Nanobody variants against an Amycolatopsis anti-anti-sigma factor

The target, an anti-anti-sigma factor from Amycolatopsis: MLDQIAAPQFRVDVPSAMTLTVTATAEATIVAIRGEIDLPVLSRLRTRLGEEIDLAPRALVLDLPEVSFCGAGGITELLVAASEAHVSGVPFAIAAAGRAVRRPIRVLGLERLLPIHESVEAALDWLAVLPRLRGNGRG

The starting nanobody, numbered sequentially along its chain: EVQLVESGGGLVQPGRSLTLSCAASGSISSLALAGWYRQAPGKQRELVAAIDSFRTGYADSVKGRFTISRDNAKNSIYLQMNSLRPEDTALYYCARKPGYGSSEEYWGQGTQVTVSS

This is the structural model for those sequences.
Amino acid sequence: MLDQIAAPQFRVDVPSAMTLTVTATAEATIVAIRGEIDLPVLSRLRTRLGEEIDLAPRALVLDLPEVSFCGAGGITELLVAASEAHVSGVPFAIAAAGRAVRRPIRVLGLERLLPIHESVEAALDWLAVLPRLRGNGRG
Amino acid sequence: EVQLVESGGGLVQPGRSLTLSCAASGSISSLALAGWYRQAPGKQRELVAAIDSFRTGYADSVKGRFTISRDNAKNSIYLQMNSLRPEDTALYYCARKPGYGSSEEYWGQGTQVTVSS
């Protein structure tokens, strides 16, 4: 799809672009997010993450290395997704987020609520452990 | 080739503590998922604690009593076991992935922990 940005102007009128790519695997649904997570896109993000959680995947991983900006509203949407996944029994993880996501999480003191794994592979390895820890008491 | 060697097991009285160690030889990612498993006679092997670069996790039966930790400089993981109970009696194994996403894990031979009066 062609660039949504108009020709250069002295004032910037072009809305921020955010794109999502969803890949379903046997182990998880992986949602890769690119661009800026700010006010114009928050409802679309909420809706799409909610739809993916409603499909009851084995796990949901948000892959964020290409997020260039994440405002307070974006952090709120990550918290909502984590909460909705938890309520639905869907293991949830955030992978590979850069400084644009890590810094607001750190400033807000949310590292324990929104832990960030170094990679999708690291997130998947961790999420595969969780059922084995919960299941140990049923023998 | 990677070899894992557990140590620190033994016979202890209930309520006492032990620290298990697992040293890795060879090249293995310090950030890869690692854990402690145990197997009591007649029971299935169970995961009791896991660690990666970001998080630790514990089975409910040991939460609050056991602490997993890692020393990357020594390529080792540890299990601090406090307030030991007779039901903690088992052969304890460490397991580590050679890298993220690997379908294989390396396992040690195990170290026996016996908690008895």

All structures and effects on binding were computed by prediction, and none was measured.

The first mutant combined L31K, D52E and E105Q in the nanobody and was predicted to bind better than the start. In CDR1, L31 had only grazed target E118, whereas lysine formed a salt bridge with it. In CDR2, D52 had rested against target W126. Glutamate, longer by one carbon, kept that contact, reached target A122 and hydrogen bonded to target H117. The CDR3 change, E105Q, gave up a marginal contact with target R132. Elsewhere, binder K97 gained a salt bridge to target D125, and binder L47 lost contact with target V129. The new polar pairings probably accounted for the gain, although this mutant could not apportion the credit. It became the incumbent, the design on which further changes were made.

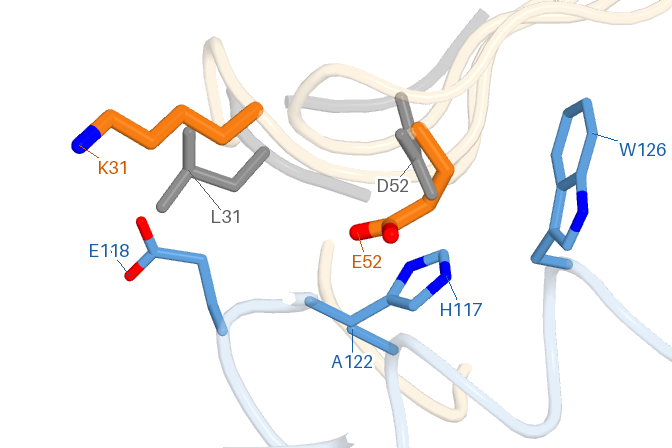
D52E and L31K beside target H117, E118, A122 and W126, with old side chains in gray, new ones in orange and target residues in blue. Here and below, any dashes link polar atoms that lie close in one sampled model; some don't hold up in repeat predictions, and the text doesn't count them.

L33N was predicted to impair binding severely. The CDR1 leucine had lain against D125, W126 and V129 on a target helix, and with asparagine there the nanobody could not be placed reliably. The two side chains are similar in size, so the likely problem was polarity: an amide is costly to remove from water and makes a poor partner for tryptophan and valine. L33 was kept.

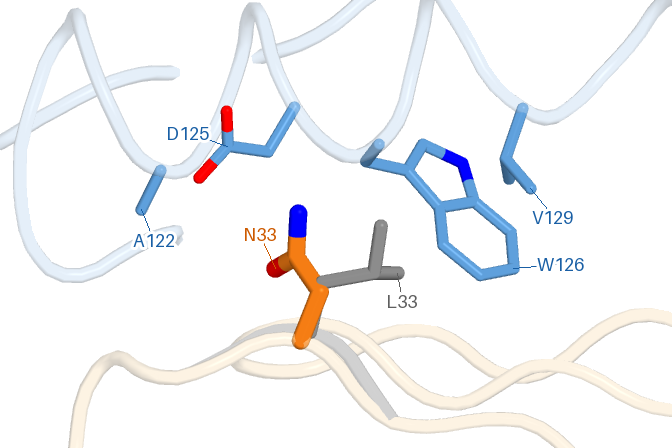
L33N overlaid on the earlier design's pose, with target A122, D125, W126 and V129.

A mutant carrying E52I and G57R, both in CDR2, scored far below the incumbent and gave no dependable bound structure. Isoleucine could not supply the hydrogen bond that E52 had made to target H117. G57 had sat just within reach of target W126 and L133, where a long, charged arginine may not have fitted. Either change could have been responsible, and both were dropped.

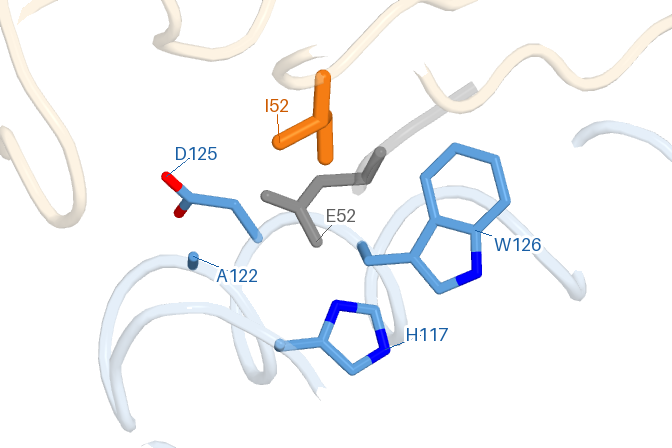
E52I with target H117, A122, D125 and W126.

F54D and Q105E together were predicted to be beneficial. Neither position 54 in CDR2 nor position 105 in CDR3 held a stable contact with the target in the incumbent or in the mutant, so direct contacts did not explain the result. The differences appeared at other binder residues: A50 reached target V129, and R55 gained a hydrogen bond to the backbone of target I116. A small adjustment of CDR2 was one possible reading. This mutant became the incumbent, with position 105 back at its starting glutamate.

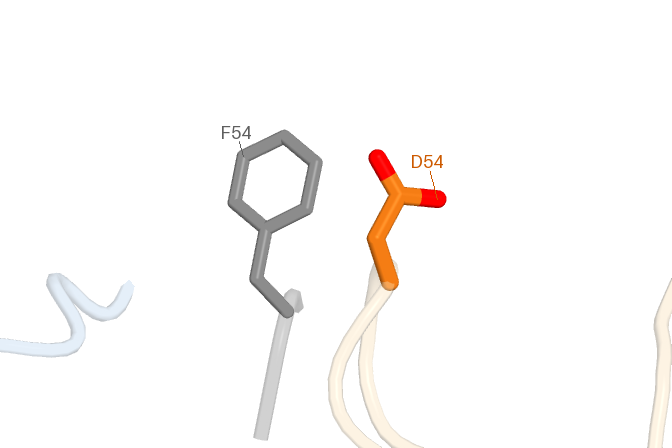
F54D, with no target residue near enough to be drawn.

The combination of A50S, R55G and K97V was predicted to bind far worse, and no convincing complex emerged. In CDR2, A50 had touched target W126 and V129, while R55 had lain across target P115, H117 and W126 and hydrogen bonded to H117 and the I116 backbone. In CDR3, K97 had paired with target D125. The mutant thus made a small nonpolar contact polar, deleted a large side chain and removed a salt bridge all at once. The separate costs could not be told apart, and the incumbent stood.

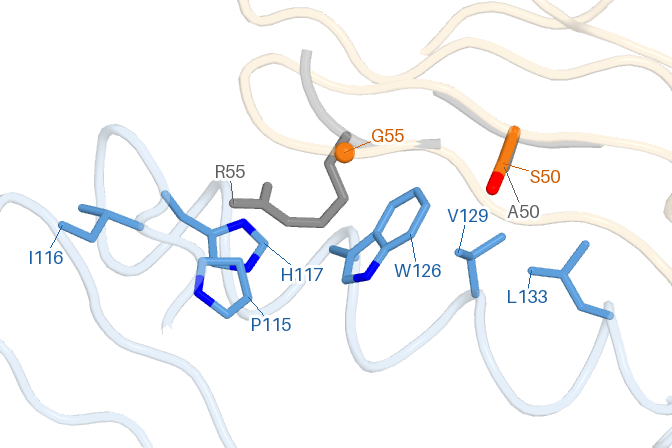
R55G and A50S superimposed on the earlier design's pose, with target P115, I116, H117, W126, V129 and L133.

R55L, made alone, was predicted to improve binding. Leucine covered the same target residues as arginine had, P115, H117 and W126, but without the hydrogen bonds to H117 and the backbone of I116. Binder A50 also lost its contact with target V129. Those interactions were evidently dispensable. Position 55 seemed to serve mainly as a nonpolar cover for the three rings, which leucine could provide without confining a flexible, charged side chain. The change was carried into the new incumbent.

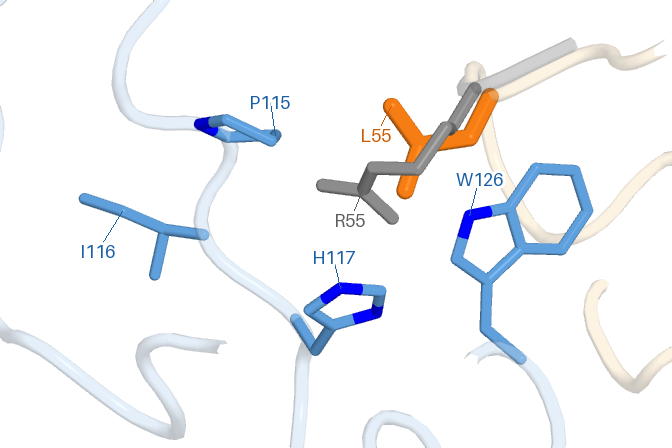
R55L with target P115, I116, H117 and W126.

Changing E52D, G57Y and Y100T at once was expected to hurt badly. The mutant had no trustworthy placement, leaving only the old contacts as a guide. In CDR3, Y100 had spread over target E118, E121 and A122 and hydrogen bonded to E118, a span that threonine was unlikely to cover. The other changes shortened the side chain that reached target H117 and put a large ring where glycine had skirted target W126 and L133. Each was a plausible liability, and none was retained.

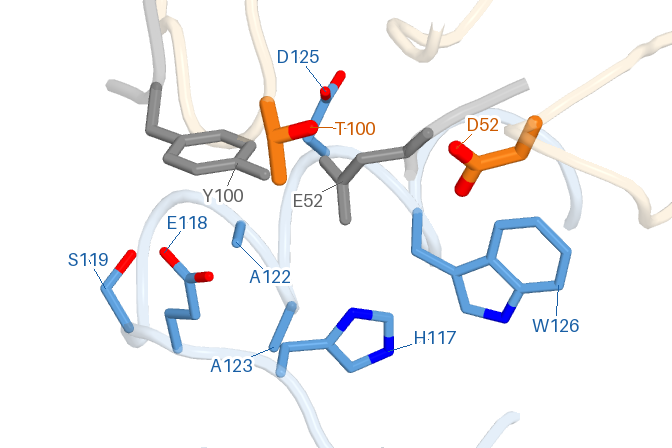
E52D and Y100T with target H117, E118, S119, A122, A123, D125 and W126.

E52D by itself scored far below the incumbent. Aspartate still touched target W126, but the hydrogen bond to H117 and the contact with A122 disappeared. The nanobody shifted on the target, and its Y100 no longer lay against target E118. Since the charge was unchanged, the result pointed to reach as the important property. Glutamate was favored even though it sat near the like charge of target D125. This also supported a role for D52E in the first mutant, and E52 stayed.

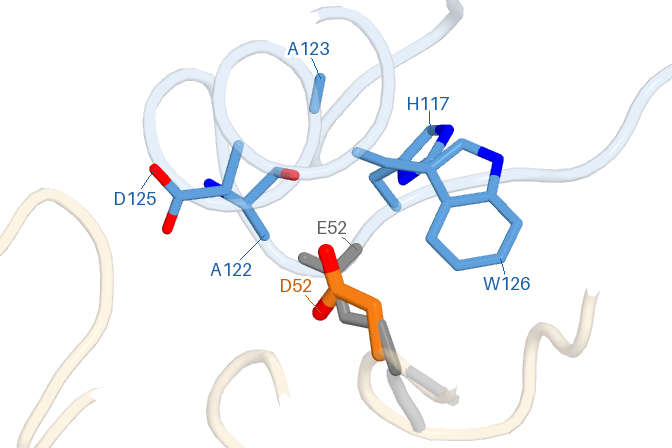
E52D with target H117, A122, A123, D125 and W126.

A50F, Y100R and G101S were jointly predicted to be strongly deleterious, with no reliable binding arrangement. A50 had sat directly against target W126, where phenylalanine may have been too large. Arginine removed the Y100 ring from target E118, E121 and A122, and any attraction to the two glutamates was not enough to rescue the combination. Serine added a side chain at G101, whose backbone had hydrogen bonded to target D125. No single change could be blamed, and all were discarded.

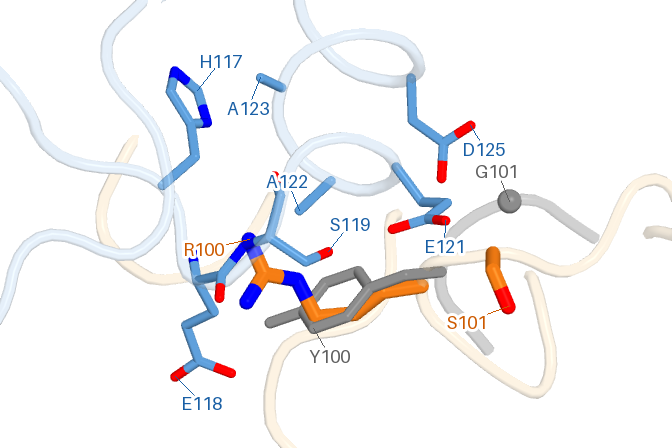
Y100R and G101S overlaid on the earlier design's pose, with target H117, E118, S119, E121, A122, A123 and D125.

The mutant with K31L, L33A and E52Y was predicted to bind much worse and could not be positioned with confidence. It removed the charge that had paired with target E118, cut back the leucine lying on target D125, W126 and V129, and replaced the glutamate bonded to target H117 with a bulky ring. Earlier single changes had shown positions 33 and 52 to be sensitive, so this result said little about K31 itself. The incumbent was unchanged.

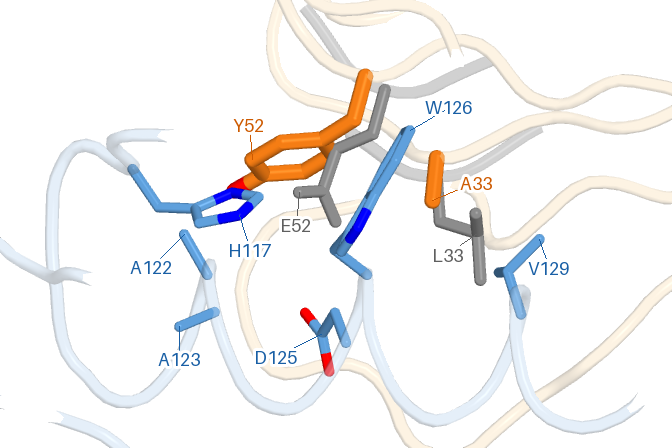
E52Y and L33A with target H117, A122, A123, D125, W126 and V129.

Three adjacent CDR2 changes, G57M, Y58L and A59N, scored far below the incumbent as a group. The original residues had only brushed target L133, with G57 also near W126, yet the mutant gave no credible complex. Such light contacts did not explain so large a loss. The glycine and tyrosine may have supported the local shape of the nanobody, or methionine may have crowded the interface. The original stretch was kept.

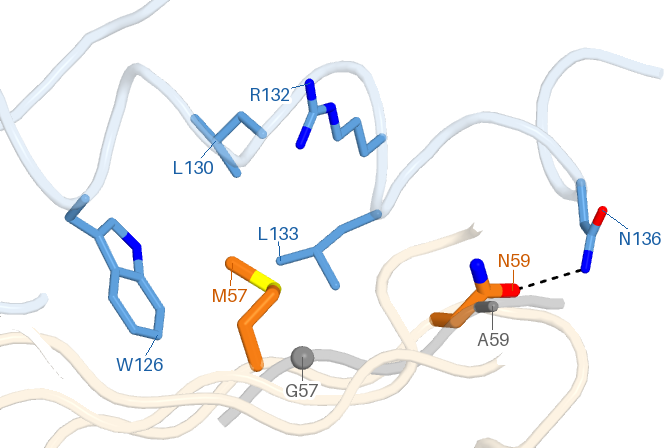
G57M and A59N with target W126, L130, R132, L133 and N136.

G101F was expected to hurt binding greatly. The CDR3 glycine had hydrogen bonded through its backbone to target D125, and with phenylalanine no bound arrangement could be trusted. Glycine allows close approach and backbone angles that other residues adopt less easily, and either property could have mattered here. A purely nonpolar ring also had little to offer the acidic surface nearby. The change was rejected.

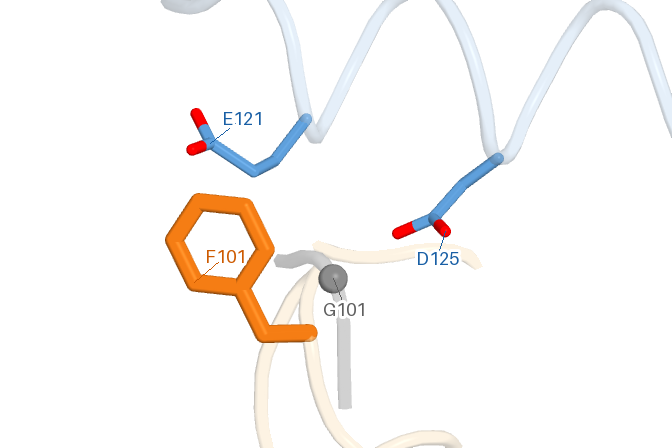
G101F superimposed on the earlier design's pose, with target E121 and D125.

Pairing S53P with G101K was predicted to impair binding sharply. Lysine lost the backbone hydrogen bond to target D125 and only grazed target E121, forming no salt bridge with either. In CDR2, proline gave up the faint contact of S53 with target E118. Binder Y100 also lost its hydrogen bond to E118. Binder L47 regained target V129, and binder E52 was no longer close to the charge of D125, but these did not compensate. Because proline could have altered CDR2, the loss could not be assigned to lysine alone. Neither change went forward.

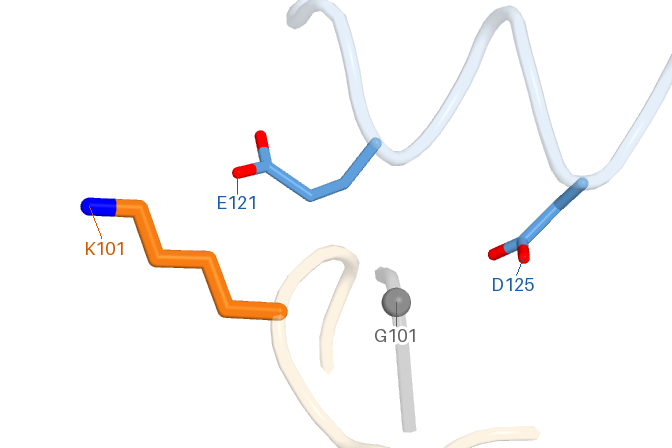
G101K with target E121 and D125.

G101Y was predicted to bind worse than the incumbent, though the drop was smaller than for phenylalanine. Tyrosine preserved the backbone hydrogen bond to target D125, lay against target E121 and L124, and added a hydrogen bond to target E27. Its hydroxyl may have made the ring easier to accommodate. Even so, the extra contacts apparently did not repay the cost of replacing glycine, perhaps a cost in loop geometry, and G101 remained.

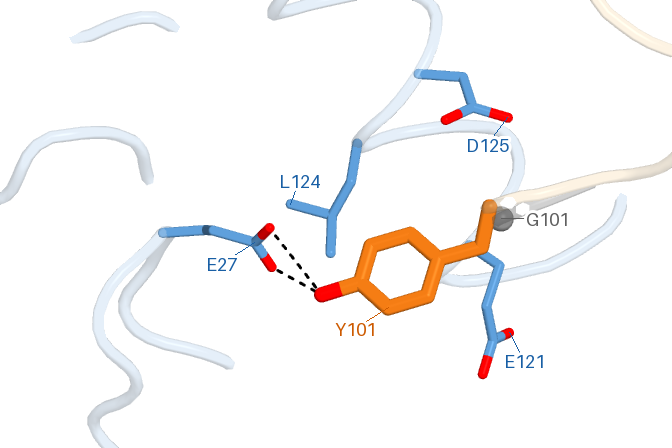
G101Y with target E27, E121, L124 and D125.

A59T was predicted to be neutral. Alanine had made only glancing contact with target L133, while threonine hydrogen bonded to that residue's backbone. At the edge of an interface, such a bond may merely replace one to water and yield little net gain. The incumbent was retained.

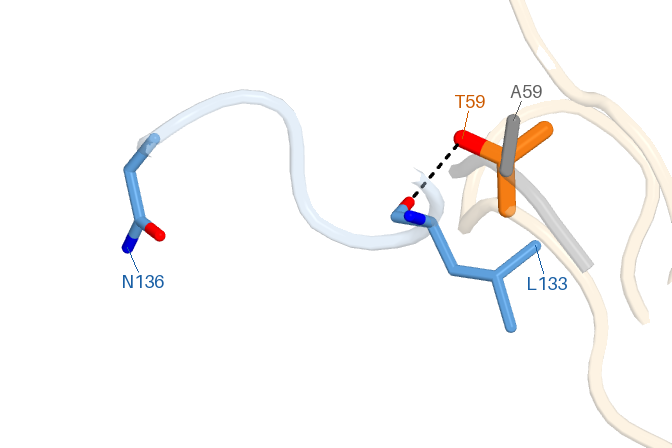
A59T with target L133 and N136.

The best design overall was the incumbent established by R55L. It differed from the start by L31K, D52E, F54D and R55L, had a confidently modelled interface, and was predicted to bind far better than the starting nanobody.

Its sequence: EVQLVESGGGLVQPGRSLTLSCAASGSISSKALAGWYRQAPGKQRELVAAIESDLTGYADSVKGRFTISRDNAKNSIYLQMNSLRPEDTALYYCARKPGYGSSEEYWGQGTQVTVSS

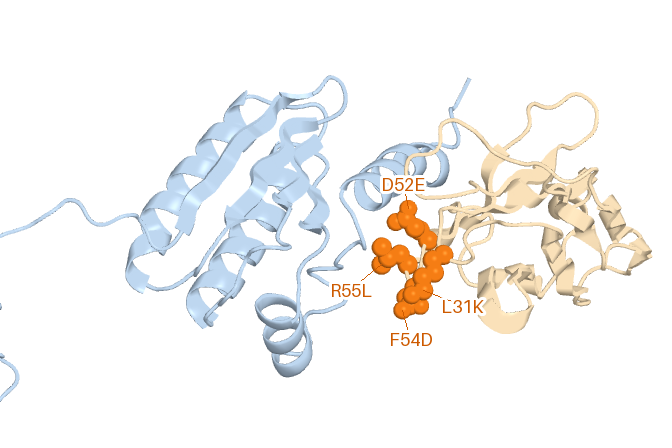
The whole final complex, with the target in pale blue, the binder in pale orange and side chains that differ from the start as orange spheres.

Taken together, the predictions favored a binder that covered target W126 and its neighbors with nonpolar side chains and met the surrounding polar groups at the right distance. The firmest evidence came from single changes in the binder: leucine over asparagine at 33, leucine over arginine at 55, a glutamate at 52 long enough to reach target H117, and glycine at 101 beside target D125. The favored interface also paired binder K31 with target E118 and binder K97 with target D125, set a small A50 against target W126, and laid the Y100 ring over target E118, E121 and A122, although these positions were only varied in combinations. Framework residues Y37, bonded to target R132, and L47, against target R132 and L133, were never varied.

The predictions argued against making binder position 33 polar, shortening 52 or placing a ring at 101, even one that added contacts. Large residues at 57 also warranted caution, since every mutant carrying one scored far below the incumbent, though always alongside other changes. Extra hydrogen bonds at 55, 59 and 101 brought no predicted advantage, which suggested that fit against the target mattered more than the number of polar contacts.